User: The target is the flagellar motor protein MotB from Thalassospira: MKAKLLAVVSAAAFLSACANMNIPGVREMADEGSAFDAALHQNYADLAQAEYDEADWSDARYFTNRSKTAAMGMDAGPQAIAERNLPEGSVAEVEVARADLMSALEAGGREKAASAAARAQTGFDCWLQELEENIQQEDIDNCRSAFYQALAIVQAELDTGPAPMAAMPMPVPMNVYFGFDSAAIDGKAMSVVDGIVEAYGRYEPKMISLVAYADRAGDAMYNDILAKSRVDAVVKALRDGGVPASKLAISISGEANVPVSTADGVPEQGNRVVTVTFEDGM
The starting minibinder is: MYEELKALLDIIQANLFDPYKGRPVIREALEKIKELNKDFYKVVLEKAKVKYEHALSKLEADGKIDPEDKEILESYFKEMLEYIDEELKK

Backbone model:
Amino acid sequence: MKAKLLAVVSAAAFLSACANMNIPGVREMADEGSAFDAALHQNYADLAQAEYDEADWSDARYFTNRSKTAAMGMDAGPQAIAERNLPEGSVAEVEVARADLMSALEAGGREKAASAAARAQTGFDCWLQELEENIQQEDIDNCRSAFYQALAIVQAELDTGPAPMAAMPMPVPMNVYFGFDSAAIDGKAMSVVDGIVEAYGRYEPKMISLVAYADRAGDAMYNDILAKSRVDAVVKALRDGGVPASKLAISISGEANVPVSTADGVPEQGNRVVTVTFEDGM
Amino acid sequence: MYEELKALLDIIQANLFDPYKGRPVIREALEKIKELNKDFYKVVLEKAKVKYEHALSKLEADGKIDPEDKEILESYFKEMLEYIDEELKK
């Protein structure tokens, strides 16, 4: 009588991916939660992939687990500040920011602004991670800005924040930066892409010009292919965000036109960039 | 074949650190690159070597990663480095 059972289903293939950083497998998990959870699922997978591609294994594992939990509808909310070792000067701002985020989420933001709420939460967790690394101020500022931008959208949908103004003034040009020898879009670069997508919906430019730069040092063919792979990654991200392929114009600049890095926070290899420009026909 | 080399390099980059799919996928892509352009093949091998060496170094320095995951990744990176070193000797 005791059919005890059974079943150990053949989840063995999934369990054999016990590296705990099987990001492709996690992206393919079925969503069992809300629209908010489904957005978190993909956003955390994006963060996990960015950390994995930079060989930041512990954070890759952390965000992979957050992605899995979100797919299951069981997300635990923005990362607790105590889980990160933050610079003292940042703690007060981050505490207030987390409280404001939690207030917006609990006031119905998850339901009324699911995508923006998910971006705010993942932007907050990105900001915590970048503050703990405390290496590149530009990366910290990108995650911080992505967080506040998304939170403002949630608050506007809840009618609880400052009146939104042109929430995304069109910066010209907009830069998507890549890691060394990589064409992967990390969480910081994805924040820029999300801003471009929002600006596209607002300004409806005639054309969007994307320029990648091939490094002049090293193997010319390899560098040119890498630049093309970078612009292709940005194109895919923009198309996934709803920008029509017919609006995108692509070019590779391989010569003396490379951007020159001259300041702190601007890498000497500033050629690891795709520059995005809205063309108004004027 | 420029577009074919790009497609093969994109495959390699997308799977570089996958300890389960990476070895067969990357080795197949590398073999095709070798058939298309032997000089480019060596460039790709050297670039992959640098990436695997860096990844392994960060793995050794990471005190927080689960021991099971560390063992899986370490074994994979060392195996790929051994393969790349053998190919570079040819």
């Amino acid at each position: 009588m005791k059919a005890k059972l059974l079943a150990v289903v053949s989840a063995a293939a999934f369990l054999s991916a016990c590296a705990n950083m099987n990001i492709p497998g996690v992206r393919e998990m079925a969503d069992e939660g809300s629209a908010f959870d489904a957005a978190l699922h993909q956003n955390y997978a994006d963060l996990a992939q960015a950390e994995y591609d930079e060989a930041d294994w512990s954070d890759a594992r952390y965000f992979t687990n957050r992605s899995k939990t979100a797919a299951m509808g069981m997300d635990a909310g923005p990362q607790a500040i105590a889980e990160r070792n933050l610079p003292e000067g940042s703690v007060a701002e981050v505490e207030v920011a987390r409280a404001d985020l939690m207030s917006a989420l609990e006031a119905g933001g998850r339901e009324k602004a699911a995508s923006a709420a998910a971006r705010a939460q993942t932007g907050f967790d990105c900001w915590l991670q970048e503050l703990e690394e405390n290496i590149q101020q530009e990366d910290i500022d990108n995650c911080r800005s992505a967080f506040y931008q998304a939170l403002a959208i949630v608050q506007a949908e809840l009618d609880t924040g400052p009146a939104p103004m042109a929430a995304m003034p069109m910066p010209v040009p907009m830069n998507v930066y890549f890691g060394f020898d990589s064409a992967a879009i990390d969480g910081k670069a994805m924040s820029v892409v999300d801003g471009i997508v929002e600006a596209y919906g607002r300004y409806e430019p005639k054309m969007i010009s994307l320029v990648a730069y091939a490094d002049r040092a090293g193997d010319a063919m390899y560098n040119d292919i890498l630049a093309k792979s970078r612009v292709d990654a940005v194109v895919k991200a923009l198309r996934d965000g709803g920008v029509p392929a017919s609006k995108l114009a692509i070019s590779i600049s391989g010569e003396a036109n490379v951007p020159v890095s001259t300041a702190d926070g601007v890498p000497e290899q500033g050629n690891r960039v795709v520059t995005v420009t809205f063309e108004d026909g004027m | 074949m420029y577009e074919e080399l790009k497609a093969l390099l994109d495959i390699i980059q997308a799977n570089l650190f996958d300890p389960y799919k990476g070895r067969p996928v990357i080795r197949e892509a590398l073999e095709k690159i070798k058939e298309l352009n032997k000089d480019f093949y060596k460039v790709v091998l050297e670039k992959a070597k640098v990436k695997y060496e860096h990844a392994l170094s960060k793995l050794e320095a990471d005190g927080k990663i689960d021991p099971e995951d560390k063992e899986i990744l370490e074994s994979y990176f060392k195996e790929m480095l051994e393969y790349i070193d053998e190919e570079l000797k040819k």
Where does it sit?

Reply: Every structure and outcome here is computed, with nothing measured. Binder helices 1 and 3 lie against a target helix bearing Tyr222, Ile225, Ser229 and Asp232. Helix 3 also meets target Asp181 in a loop, and several binder side chains surround target Trp57.

User: Should I prioritize Tyr20Glu, Arg27Lys and Lys47His when choosing binders to make?

Reply: Yes, predicted binding rises, and this becomes the working design. His47 in helix 3 keeps lysine's packing against target Asp181 and Tyr222 and adds a hydrogen bond to Asp181. Position 20 only grazes the target and 27 makes no lasting contact, so the new bond is a plausible cause, though this step does not isolate it.

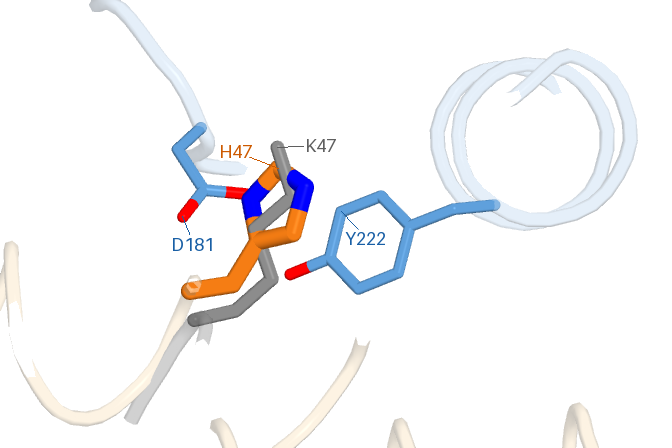
Lys47His beside target Asp181 and Tyr222, with the old side chain gray, the new one orange and target residues blue. Each close-up shows one of several predicted models, with close polar atoms joined by dashes; the description keeps to bonds found in a majority of the models.

User: Suppose someone swaps in Pro19Val and Leu73His. Is that an upgrade?

Reply: Yes, a predicted upgrade, and both stay. Loop residue 19 gives up its contact with target Asn20, while His73 in helix 4 rests on target Trp57 as leucine does. Binder Lys51 gains a salt bridge to target Asp181, but binder Phe17 leaves target Tyr52 and Trp57. These mixed changes do not clearly explain the gain.

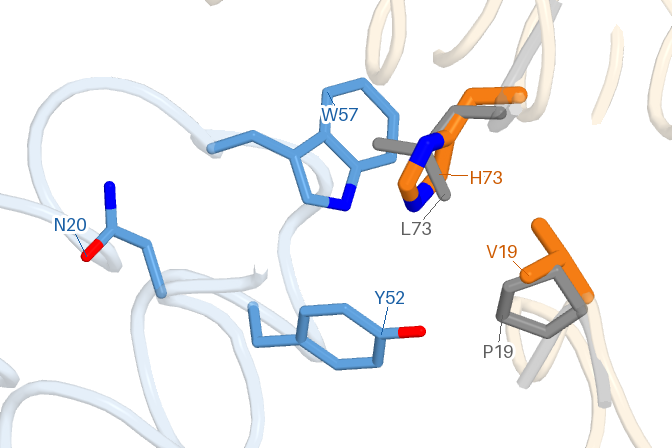
Leu73His and Pro19Val with target Asn20, Tyr52 and Trp57.

User: If Tyr2Phe and Leu9His go in, is the complex more or less stable?

Reply: About equally stable in the model, so neither is kept. In helix 1, Phe2 trades a hydrogen bond to the backbone of target Asp224 for packing on Asp224 and Lys228. His9 still lies against target Tyr222 and Ile225 and adds a hydrogen bond to Tyr222. Gains and losses may cancel.

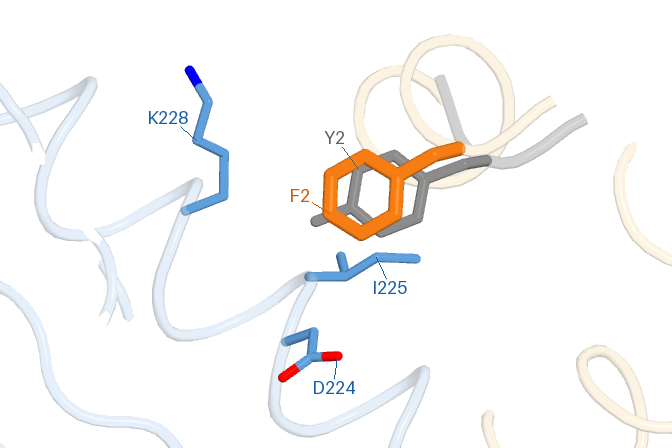
Tyr2Phe with target Asp224, Ile225 and Lys228.

User: Compared with the working design, does a version with Lys6Gln, Phe17Ser and Asp69Glu bind better?

Reply: Yes, computed binding improves, and all three carry forward. Gln6 in helix 1 replaces a salt bridge to target Asp232 with hydrogen bonds to both Ser229 and Asp232, as an amide can. Loop residue 17 lets go of target Asp53, and residue 69 in helix 4 exchanges a salt bridge with target Arg61 for packing on target Ala55 and Trp57. The binder also shifts, bringing its Gln13 to target Ser182 and its His54 to target Phe180, so no single substitution earns the credit.

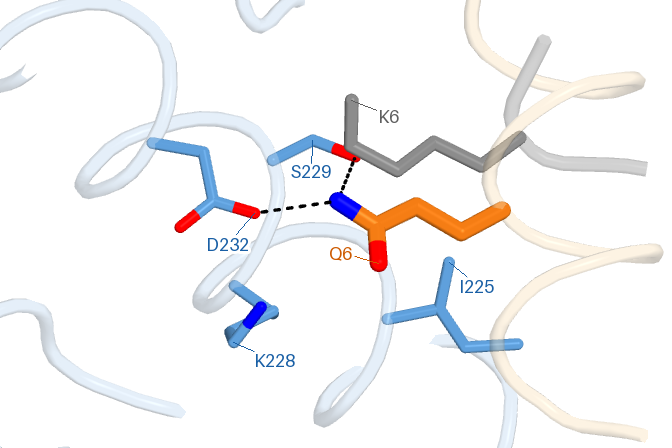
Lys6Gln with target Ile225, Lys228, Ser229 and Asp232.

User: Should I prioritize Gln6Pro with Asn37Gly?

Reply: No, predicted binding falls sharply. Pro6 loses the hydrogen bonds to target Ser229 and Asp232 and, lacking a backbone NH, may distort helix 1. The pose moves, and binder Asp10 and Gln13 lose their hydrogen bonds too. Loop residue 37 gives up only a faint contact with target Met221.

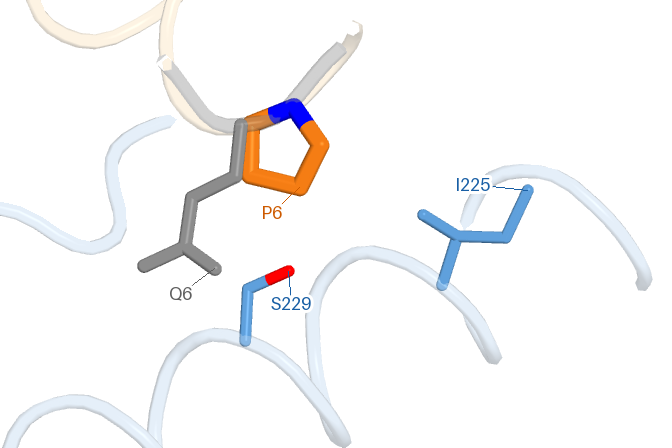
Gln6Pro near target Ile225 and Ser229, with the old binder laid onto the new pose.

User: Would swapping in Tyr2Phe and Lys58Thr be an upgrade?

Reply: Yes, an expected upgrade, and both join the working design. Tyr2 here touches only target Met221, whereas Phe2 lies across target Asp224, Ile225 and Lys228. Thr58 in helix 3 keeps target Gln136 but loses Ile135, and binder Asp66 gains a hydrogen bond to target Trp57. Tyrosine now has no hydrogen bond to forfeit, which may explain the contrast with the earlier Tyr2Phe step, though the accompanying substitution also differs.

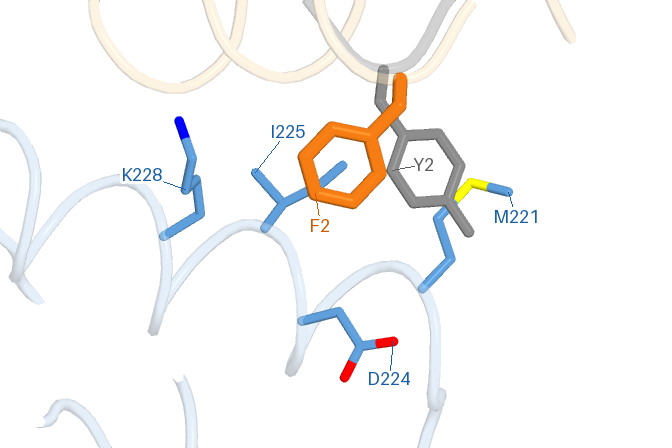
Tyr2Phe with target Met221, Asp224, Ile225 and Lys228.

User: With Leu5Gln and His47Met, is the complex more or less stable?

Reply: Far less stable by prediction, with no reliable pose to inspect. Leu5 in helix 1 only skims target Met221 and Ile225, while His47 hydrogen-bonds to target Asp181. Methionine cannot replace that bond, a possible reason for the drop.

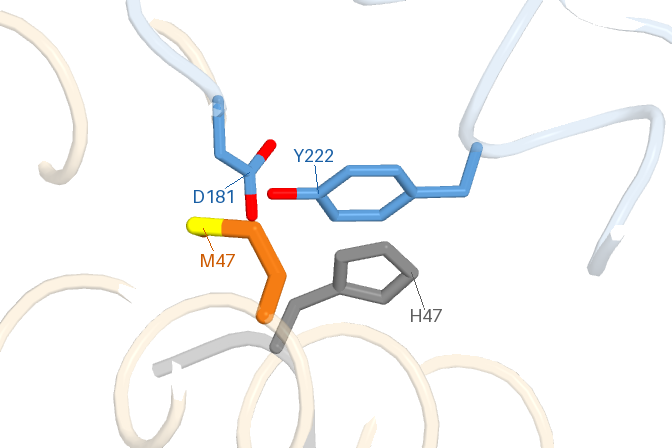
His47Met near target Asp181 and Tyr222, with the variant laid onto the working design's pose.

User: Do Leu5Ala, Phe40Leu and Asp66Asn improve on the working design?

Reply: No, modelled binding declines. Phe40 in helix 3 covers target Met221, Tyr222 and Ile225, which the smaller leucine hardly reaches. Loop residue 66 loses its hydrogen bonds to target Trp57 and the backbone of target Ala55, and the pose shifts. Position 5 stays marginal, so either of the other losses could be responsible.

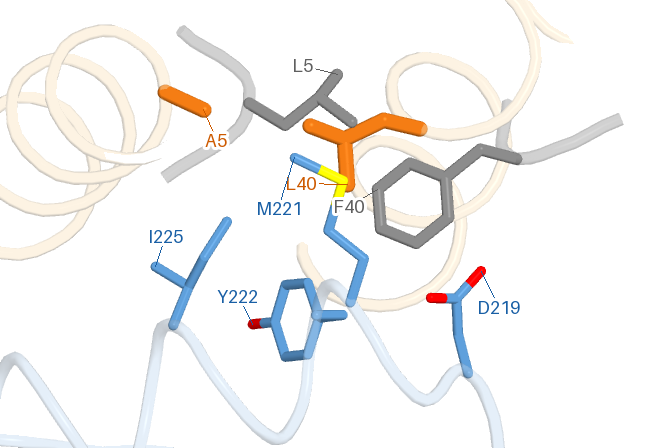
Phe40Leu and Leu5Ala with target Asp219, Met221, Tyr222 and Ile225.

User: Should Phe2Tyr, His47Leu and Glu69Lys be a priority?

Reply: No, expected binding drops steeply, and the binder cannot be placed with confidence. Leucine cannot make histidine's hydrogen bond to target Asp181. Lys69 also reverses a charge beside target Ala55, and Tyr2 restores a hydroxyl to the ring lying on target Ile225, so the blame may be shared.

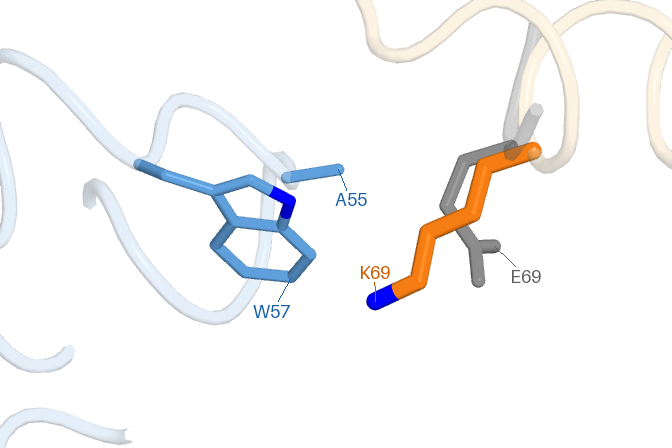
Glu69Lys near target Ala55 and Trp57, with the variant laid onto the working design's pose.

User: Suppose Gln6Lys and Asp10Glu go in. Is that an upgrade?

Reply: No, the prediction is more of a wash, and the working design stands. Lys6 forms a salt bridge to target Asp232 in place of glutamine's hydrogen bonds. Glu10, a turn along helix 1, preserves aspartate's hydrogen bond to target Ser229. This patch seems to accept either polar arrangement.

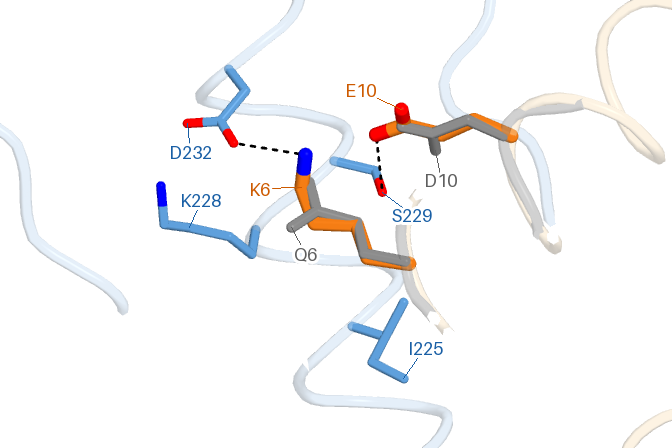
Gln6Lys and Asp10Glu with target Ile225, Lys228, Ser229 and Asp232.

User: Do Gln13Lys and Asp66Glu make the complex more or less stable?

Reply: Less stable, as modelled. In helix 1, residue 13 leaves target Ser182 for a salt bridge with Asp181 and a hydrogen bond to Tyr222. The pose shifts and binder His47 loses its own bond to Asp181, perhaps through competition. Glu66 keeps aspartate's charge but loses target Ala55 and Trp57, suggesting that charge alone is insufficient there.

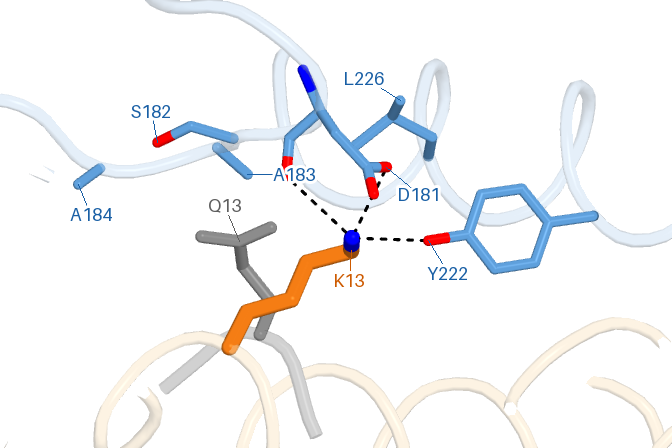
Gln13Lys with target Asp181, Ser182, Ala184, Tyr222 and Leu226.

User: Against the working design, does the Phe40Gln, His47Gln and Lys51Phe version bind better?

Reply: No, predicted binding declines greatly, and no trustworthy pose emerges. All three original helix 3 residues touch target Tyr222, and His47 and Lys51 also meet target Asp181. Removing the ring at 40 while putting a nonpolar one beside that aspartate probably suits neither patch, though the effects cannot be separated.

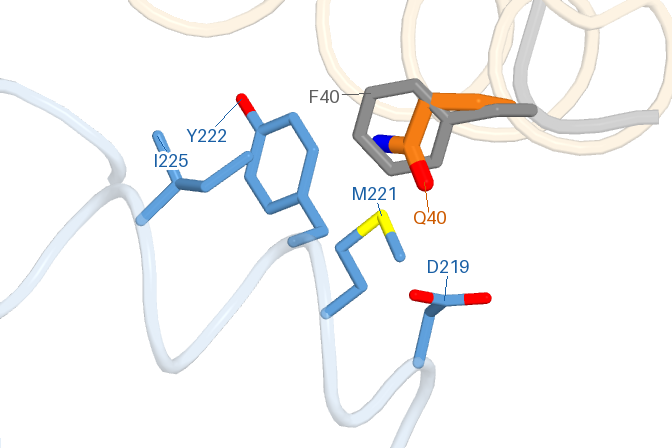
Phe40Gln near target Met221, Tyr222 and Ile225, with the variant laid onto the working design's pose.

User: Should I prioritize Asp10Asn, Ala61Leu and Lys64Leu?

Reply: No, computed binding falls. Lys64, in a binder loop, forms salt bridges with target Asp59 and Glu132, despite lying near target Arg84. Leucine loses both, and the pose moves. Asn10 still bonds to target Ser229 and position 61 has little contact to lose, so the missing positive charge is the likeliest cause.

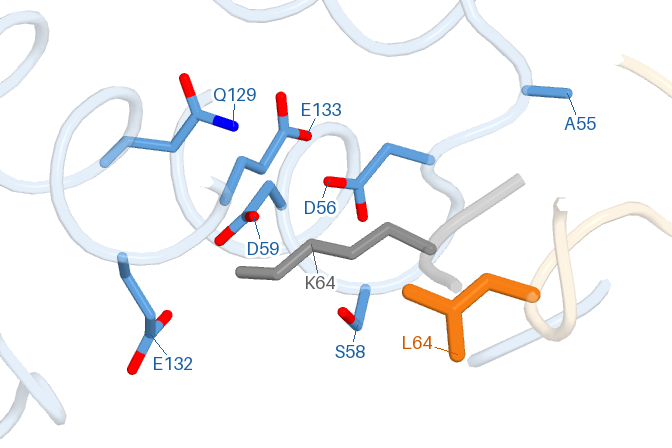
Lys64Leu with target Asp56, Asp59, Glu132 and Glu133.

User: Would Asp10Ser with Gln13Val be an upgrade?

Reply: No, a predicted downgrade. Ser10 loses the hydrogen bond to target Ser229, probably for lack of reach, and nonpolar Val13 cannot keep the one to target Ser182. Binder Asp66 also loses its bond to target Trp57.

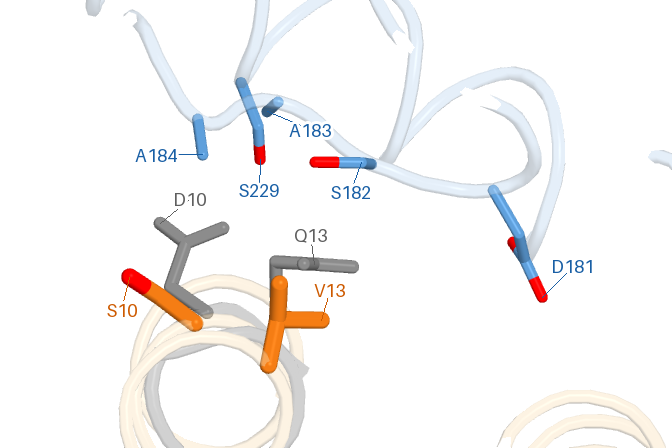
Gln13Val and Asp10Ser with target Asp181, Ser182, Ala184 and Ser229.

User: Which design is best overall?

Reply: The one carrying Tyr2Phe, Lys6Gln, Phe17Ser, Pro19Val, Tyr20Glu, Arg27Lys, Lys47His, Lys58Thr, Asp69Glu and Leu73His. It has a confidently modelled interface and is predicted to bind far better than the start.
Its sequence is: MFEELQALLDIIQANLSDVEKGRPVIKEALEKIKELNKDFYKVVLEHAKVKYEHALSTLEADGKIDPEEKEIHESYFKEMLEYIDEELKK

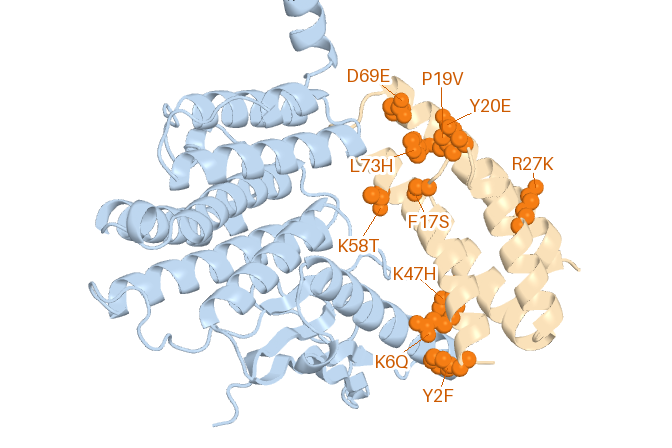
The final complex, with the target pale blue, the binder pale orange and side chains that differ from the start as orange spheres.

User: What does this target want from a binder?

Reply: The predictions favor nonpolar packing around target Tyr222 and Ile225, supplied by binder Phe2, Leu9, Phe40 and Val43. Alongside, they favor polar partners: glutamine or lysine at 6 for target Asp232, aspartate or glutamate at 10 for target Ser229, Gln13 for target Ser182, and His47 with Lys51 for target Asp181 and Tyr222. In the binder loop, they favor Lys64 facing the target's acidic residues and Asp66 against target Ala55 and Trp57.

Because substitutions come in groups, these assignments are inferences. The strongest warning is against replacing His47, since every variant that does so is predicted to bind far worse. The predictions also discourage proline at 6, a smaller side chain at 40, lysine or valine at 13, leucine at 64, and even close relatives of aspartate at 66.